# Side-chain swaps in a minibinder against a bacterial DUF1330 domain-containing protein

The starting design was a 90-residue helical minibinder modeled against a bacterial DUF1330 domain-containing protein. All structures were computed, so every effect on binding is a prediction rather than a measurement.

Target sequence: MLFLYIENVNNLNMKKGYWNGQVFEIKNEEKWNNYLSKYTEIAKKHLENNTGNFVPIFAGQPMGKIQGANLMFAALVEFNSLQEALDCFKGEEYQSAFAELGENPEEAVIRNLSIFEGG

Starting binder sequence: MTKEEKLKAEAEEYREEAFEFVEILRENGEYMSEREKRQVDAAEKRINGVPSRYSNLVLQIFLYVMLAAFLKNLLRKVLARKEEEEEEKQ

Here is the predicted structure of the unmutated complex.
Amino acid sequence: MLFLYIENVNNLNMKKGYWNGQVFEIKNEEKWNNYLSKYTEIAKKHLENNTGNFVPIFAGQPMGKIQGANLMFAALVEFNSLQEALDCFKGEEYQSAFAELGENPEEAVIRNLSIFEGG
Amino acid sequence: MTKEEKLKAEAEEYREEAFEFVEILRENGEYMSEREKRQVDAAEKRINGVPSRYSNLVLQIFLYVMLAAFLKNLLRKVLARKEEEEEEKQ
Repeated sequence: MLFLYIENVNNLNMKKGYWNGQVFEIKNEEKWNNYLSKYTEIAKKHLENNTGNFVPIFAGQPMGKIQGANLMFAALVEFNSLQEALDCFKGEEYQSAFAELGENPEEAVIRNLSIFEGG
Repeated sequence: MTKEEKLKAEAEEYREEAFEFVEILRENGEYMSEREKRQVDAAEKRINGVPSRYSNLVLQIFLYVMLAAFLKNLLRKVLARKEEEEEEKQ
């Protein structure tokens, strides 16, 4: 009884989790392509399984620049909760993709990847 | 098939999937807001621009998969709205 009640309340008011990625420079195309291939496999699994996680809100290049560094492209990816976003980041599949960037990821790509909780 | 030929086939597969979602969404336009219609139009423009904008096949596949996922999620919302509205008409 209490479990069902708690689940219903959580479904009515769940805050989403987000990955925000911004790519400024690709320094090692082979390492980046290996990373991106594995990243894309994760996205394909969520697309095919209709999980409600790993849902792109946008992906692509900016339509214009108002101020700041030149951005090659960005993506905002939504998860059902902050915990789902964190679990995906800590998960074996994503960590395997991340490892493709090498011991010093900044030698492969200059980017931001941050995790947020929405409101 | 060569590695490049496999990548091209995969890119085409996801490109076609993304366009299929665009078609289905437009067939259900009466259940879409004007903002949602603009989102579909923008996504279609992005799909059409991928080959000329990006020569890297791995990046093309990534973009097509992300666009398809965006469109599929939008379609789920539109079809759920359609079903609810049709039940209310009965």

The binder's third helix lay across a helix and neighboring strands of the target. Binder Val58, Leu59, Phe62, Val65, Met66 and Ala69 covered a largely nonpolar surface that included target Leu36, Tyr39, Ala43, Leu47, Pro56 and Phe73. At either end, binder Asn56 hydrogen-bonded to target Glu29 and Asn33, and binder Arg76 to target Asn50. The first helix reached target Lys44 through Glu10 and Tyr14.

Each mutant carried two binder swaps and was compared with the current lead, initially the starting design.

## Glu10Asp and Glu17Asp

In the Glu10Asp/Glu17Asp mutant, the predicted interaction with the target was preserved. Both shortened first-helix side chains lost steady contact. Position 10 gave up its salt bridge to target Lys44, but the acids also withdrew from the like charges of target Glu41 and Glu48, which may have compensated. The lead was unchanged.

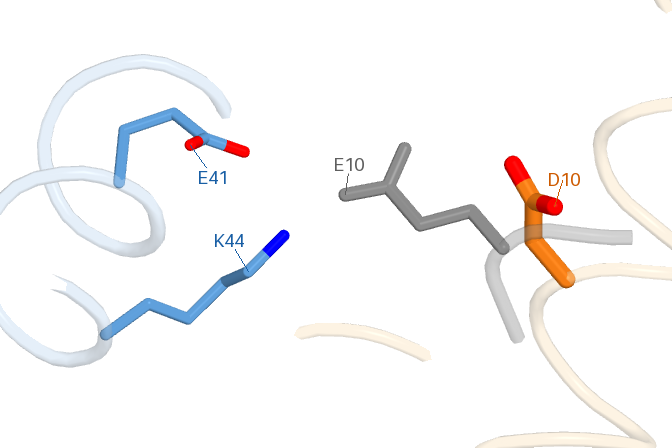
Glu10Asp near target Glu41 and Lys44, with the old side chain gray, the new one orange and target residues blue. Only one of the repeated predictions is pictured each time, with dashes for its possible hydrogen bonds; the discussion ignores those that don't recur across predictions.

## Val65Ala and Arg76Tyr

With Val65Ala and Arg76Tyr, the binder was predicted to hold the target far less firmly. Val65 had nestled against target Thr40, Ala43 and Lys44, and Arg76 had bonded to target Asn50. Neither replacement kept a steady contact, and other third-helix contacts lapsed. Alanine probably left a gap mid-interface, although either swap could have contributed. Both were discarded.

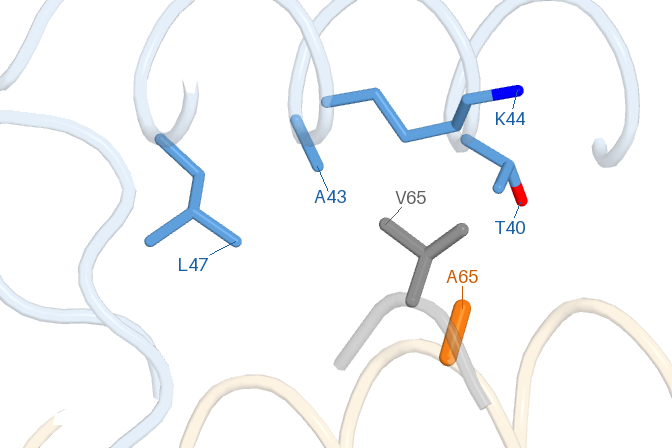
Val65Ala beside target Thr40, Ala43, Lys44 and Leu47.

## Phe62Leu and Val65Ile

The Phe62Leu/Val65Ile mutant showed greatly reduced predicted binding. Leu62 kept target Tyr39 but exchanged Leu36 for Thr40, while Ile65 lost Thr40. Binder Met66 and Ala69 also lost contact with target Tyr39 and Leu47, respectively. Since both swaps were conservative, this stretch of the third helix appeared to need a particular shape as well as hydrophobicity. Neither was kept.

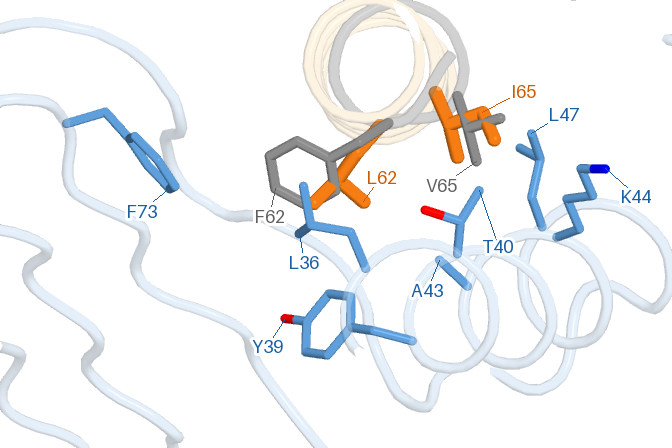
Phe62Leu and Val65Ile against target Leu36, Tyr39, Thr40, Ala43 and Lys44.

## Ile61Tyr and Phe62Ile

The predicted effect of Ile61Tyr and Phe62Ile, judged against the current lead, was a large reduction in binding. Ile61 had only grazed target Thr40 and Lys44, whereas Phe62 had rested on target Leu36 and Tyr39. The mutant could not be placed confidently, leaving its contacts unknown. Removing the ring at 62 had again accompanied a large loss, though a bulky Tyr61 might also have interfered. The pair was dropped.

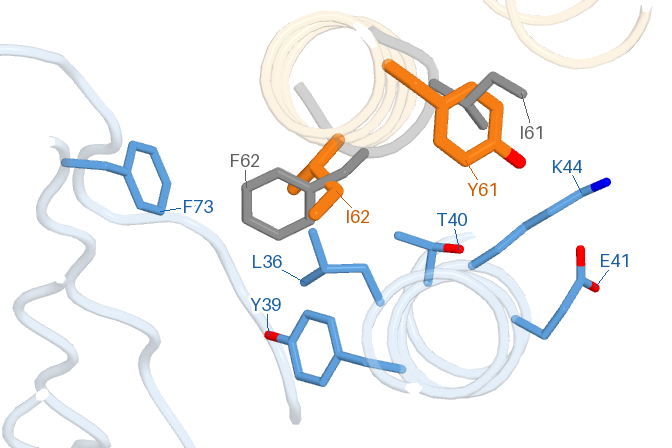
Ile61Tyr and Phe62Ile near target Leu36, Tyr39, Thr40 and Lys44.

## Tyr14Trp and Asn73Arg

The computed effect of Tyr14Trp and Asn73Arg on binding was neutral. The larger ring at 14 retained target Lys44 and reached Leu47. Arg73 stayed against target Val55 and added a salt bridge to Glu78. These additions brought no evident benefit, perhaps because they lay at the rim, where water competes for charges. The starting design remained the lead.

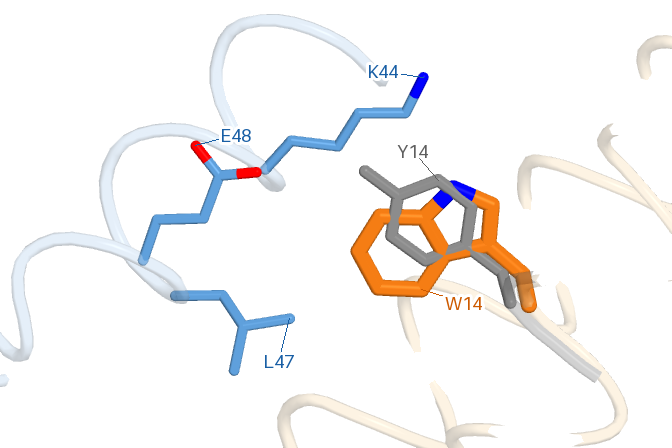
Tyr14Trp beside target Lys44, Leu47 and Glu48.

## Tyr14Glu and Arg76Lys

In the Tyr14Glu/Arg76Lys mutant, the modeled interaction was weakened. Glu14 replaced ring packing on target Lys44 with a salt bridge, but binder Glu10 lost its own bridge to that lysine. Lys76 still hydrogen-bonded to target Asn50, without arginine's packing. The mutant thus seemed to have surrendered packing merely to relocate a charge pair, and it was set aside.

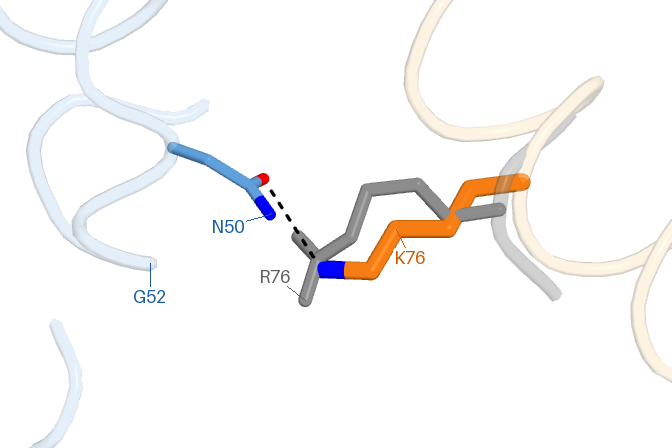
Arg76Lys near target Asn50 and Gly52.

## Tyr54Phe and Leu63Phe

With Tyr54Phe and Leu63Phe, the binder was predicted to hold the target more firmly. In the binder's loop, Phe54 settled against target Gln61, which tyrosine had only brushed. Leu63 had made no steady contact, whereas Phe63 reached target Ala59, Gly60 and Phe73. Such small strand residues can leave room for a flat ring, although the gain could not be assigned to either swap. This mutant became the current lead.

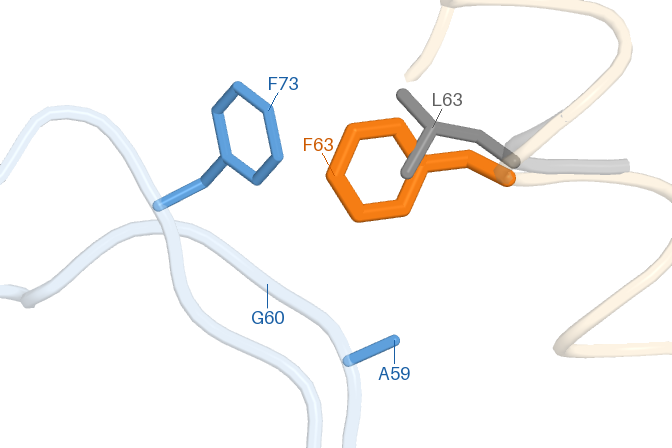
Leu63Phe against target Ala59, Gly60 and Phe73.

## Phe21Tyr and Leu59His

The Phe21Tyr/Leu59His mutant showed improved predicted binding. His59 preserved leucine's packing on target Leu36 and Phe73 and added a hydrogen bond to target Trp32, its ring offering both a flat face and polar nitrogens. In the first helix, position 21 went from no steady contact to a faint touch on target Leu47. His59 was therefore the likelier contributor, though it was not tested alone. Both swaps were carried forward.

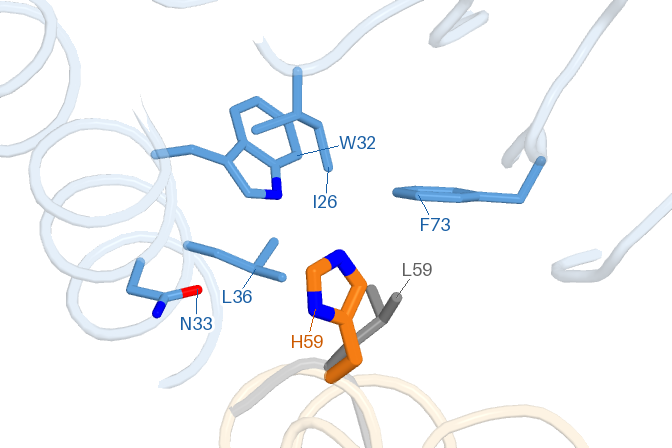
Leu59His among target Trp32, Leu36 and Phe73.

## Glu10Gln and Phe70Met

Relative to the current lead, Glu10Gln and Phe70Met brought a reduction in predicted binding. Gln10 lost the salt bridge to target Lys44. Met70 spread from target Ile57 onto Pro56 and Phe58, while binder Arg46 lost target Phe58 and binder Met66 lost target Tyr39. Because the bridge had been dispensable in the Asp10 mutant, disturbed packing around the flexible methionine was a plausible cause. Neither swap was retained.

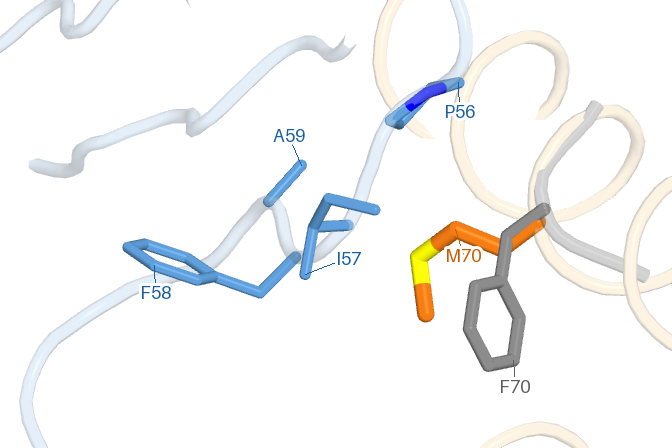
Phe70Met beside target Pro56, Ile57 and Phe58.

## Glu17Leu and Met66Phe

The predicted effect of Glu17Leu and Met66Phe was neutral. Leu17, like the glutamate, only skimmed target Leu47. Phe66 kept methionine's contacts with target Tyr39, Pro56 and Ala59 and extended to Ala43, Phe54 and Val77. The hollow evidently accepted a ring, but binder Arg46 and Arg53 lost their packing, possibly offsetting the fuller fit. The lead stood.

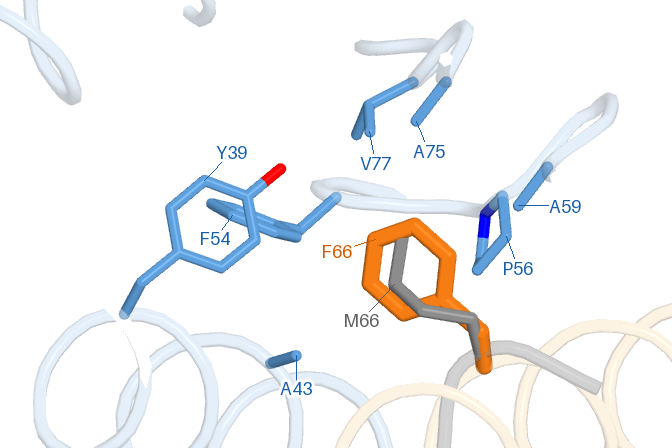
Met66Phe among target Tyr39, Ala43, Phe54, Pro56, Ala59 and Val77.

## Glu10Phe and Phe63Arg

In the Glu10Phe/Phe63Arg mutant, the predicted interaction was severely weakened, and no reliable bound arrangement emerged. The swaps removed the salt bridge to target Lys44 and the ring lying on target Ala59, Gly60 and Phe73. A charge on that nonpolar patch would probably be costly, as might a phenylalanine between target Glu41 and Lys44. Both were rejected.

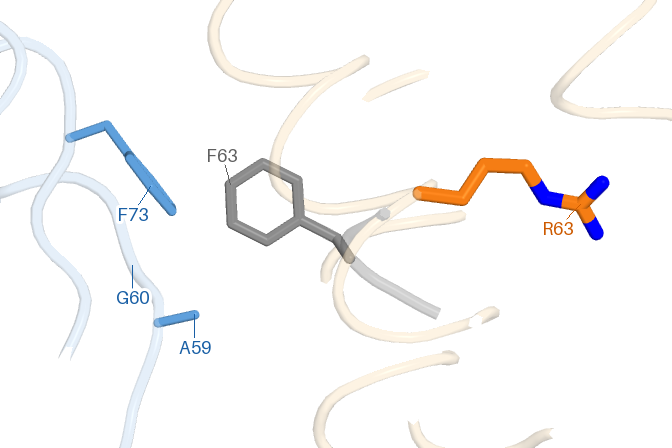
Phe63Arg near target Ala59, Gly60 and Phe73.

## Phe54Leu and Lys72Asn

With Phe54Leu and Lys72Asn, the binder was expected to hold the target about as firmly. Leu54 retained only a light touch on target Gln61. Asn72 still packed on target Leu47 but lost lysine's hydrogen bonds to the Leu47 backbone and Asn50. These peripheral contacts seemed expendable, although new packing of binder Phe62 on target Phe73 may have compensated. The lead did not change.

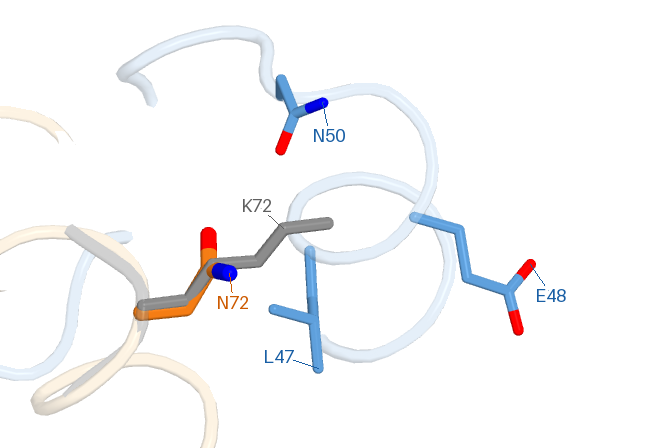
Lys72Asn beside target Leu47, Glu48 and Asn50.

## Phe54Asn and Ala69Val

The Phe54Asn/Ala69Val mutant showed stronger predicted binding. Asn54 replaced packing on target Gln61 with a hydrogen bond, a natural pairing of amides. Val69 kept alanine's contacts with target Leu47 and Pro56 and reached Val55, plausibly filling spare nonpolar space. Binder His59 and Phe63 also gained packing on target Trp32 and Gln61, respectively. The contributions were not separable, and both swaps entered the current lead.

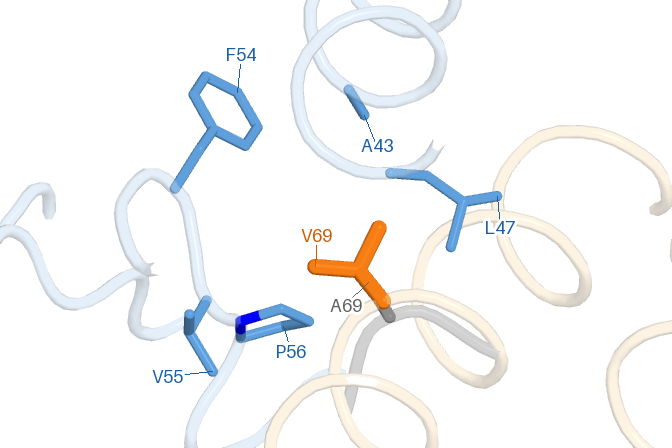
Ala69Val against target Leu47, Val55 and Pro56.

## Asn56Gly and Met66Ala

Against the current lead, the predicted effect of Asn56Gly and Met66Ala was a large reduction, with no confidently modeled complex. Glycine removed the loop side chain that had bonded to target Glu29 and Asn33, and may have loosened the loop itself. Alanine was probably too short to fill methionine's place among target Tyr39, Phe54 and Pro56. Either loss might have sufficed, and neither swap was kept.

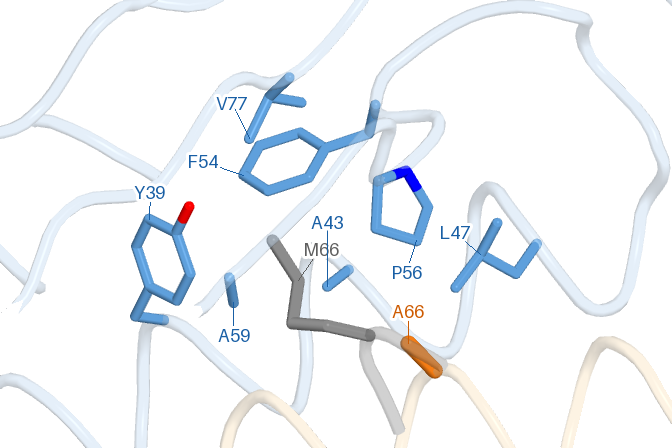
Met66Ala near target Tyr39, Phe54 and Pro56.

## Phe63Leu and Arg76Gln

The modeled effect of Phe63Leu and Arg76Gln on binding was neutral. Leu63 gave up the ring's broad packing and only grazed target Ala59, while Gln76, like arginine in this lead, scarcely met target Asn50. Binder Asn54 lost its bond to target Gln61, and binder Lys72 regained one to target Asn50. The contacts did not readily explain this tolerance, which cautioned against crediting Phe63 alone for the earlier gain. The lead was retained.

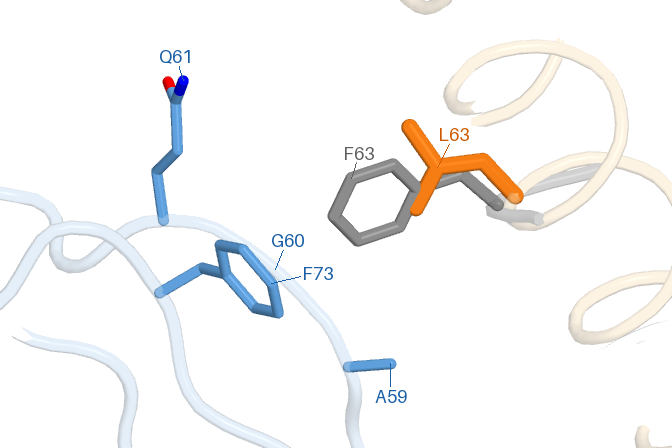
Phe63Leu beside target Ala59, Gly60, Gln61 and Phe73.

## Tyr14Phe and Arg76Lys

In the Tyr14Phe/Arg76Lys mutant, the predicted interaction was maintained. Phe14 packed on target Lys44 and Leu47 as tyrosine had, suggesting that the hydroxyl was unnecessary. Lys76 turned a marginal contact into a hydrogen bond with the target Asn50 backbone. Its tolerance here pointed to Glu14 as the earlier liability, albeit in a different lead. Neither swap was adopted.

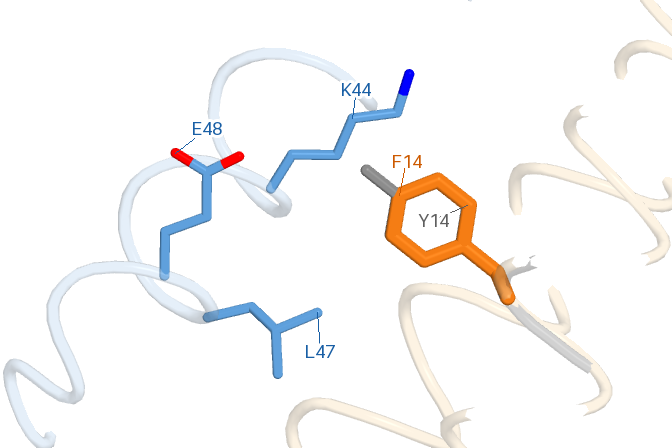
Tyr14Phe beside target Lys44, Leu47 and Glu48.

## The final design and the target's preferences

The best design combined Phe21Tyr, Tyr54Asn, Leu59His, Leu63Phe and Ala69Val. It had a confidently modeled interface and was predicted to bind far better than the starting design.

Final binder sequence: MTKEEKLKAEAEEYREEAFEYVEILRENGEYMSEREKRQVDAAEKRINGVPSRNSNLVHQIFFYVMLAVFLKNLLRKVLARKEEEEEEKQ

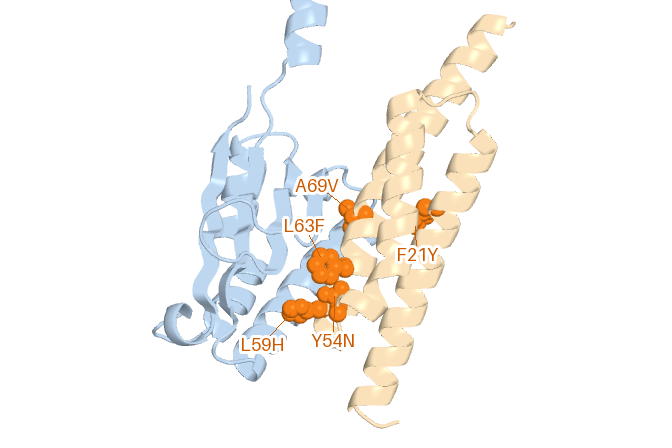
The final complex, with the target pale blue, the binder pale orange and side chains that differ from the start shown as orange spheres.

With the caveat that all swaps were paired, the predictions favored a closely fitted third helix. Its core was binder Phe62 on target Leu36 and Tyr39, Val65 against target Thr40, Ala43 and Lys44, and a large nonpolar residue, methionine or phenylalanine, at 66. Valine suited binder position 69, beside target Leu47, Val55 and Pro56, and position 63 accepted phenylalanine or leucine.

Around this core, the models favored binder His59 at target Trp32, Asn56 at target Glu29 and Asn33, and an aromatic ring at 14 over target Lys44. Asparagine at 54 paired with target Gln61, though its bond appeared dispensable. Binder positions 17, 72 and 73 tolerated the swaps tried, and 76 accepted glutamine or lysine.

The predictions argued against aliphatic replacements at 62, resizing Val65, stripping the side chains at 56 and 66, and placing a charge at 14 or 63. Replacing Phe70 with methionine was also suspect. Extra contacts alone did not reliably improve predicted binding, so the favored approach was to preserve the core's shape while filling adjacent space and meeting polar groups at its edge.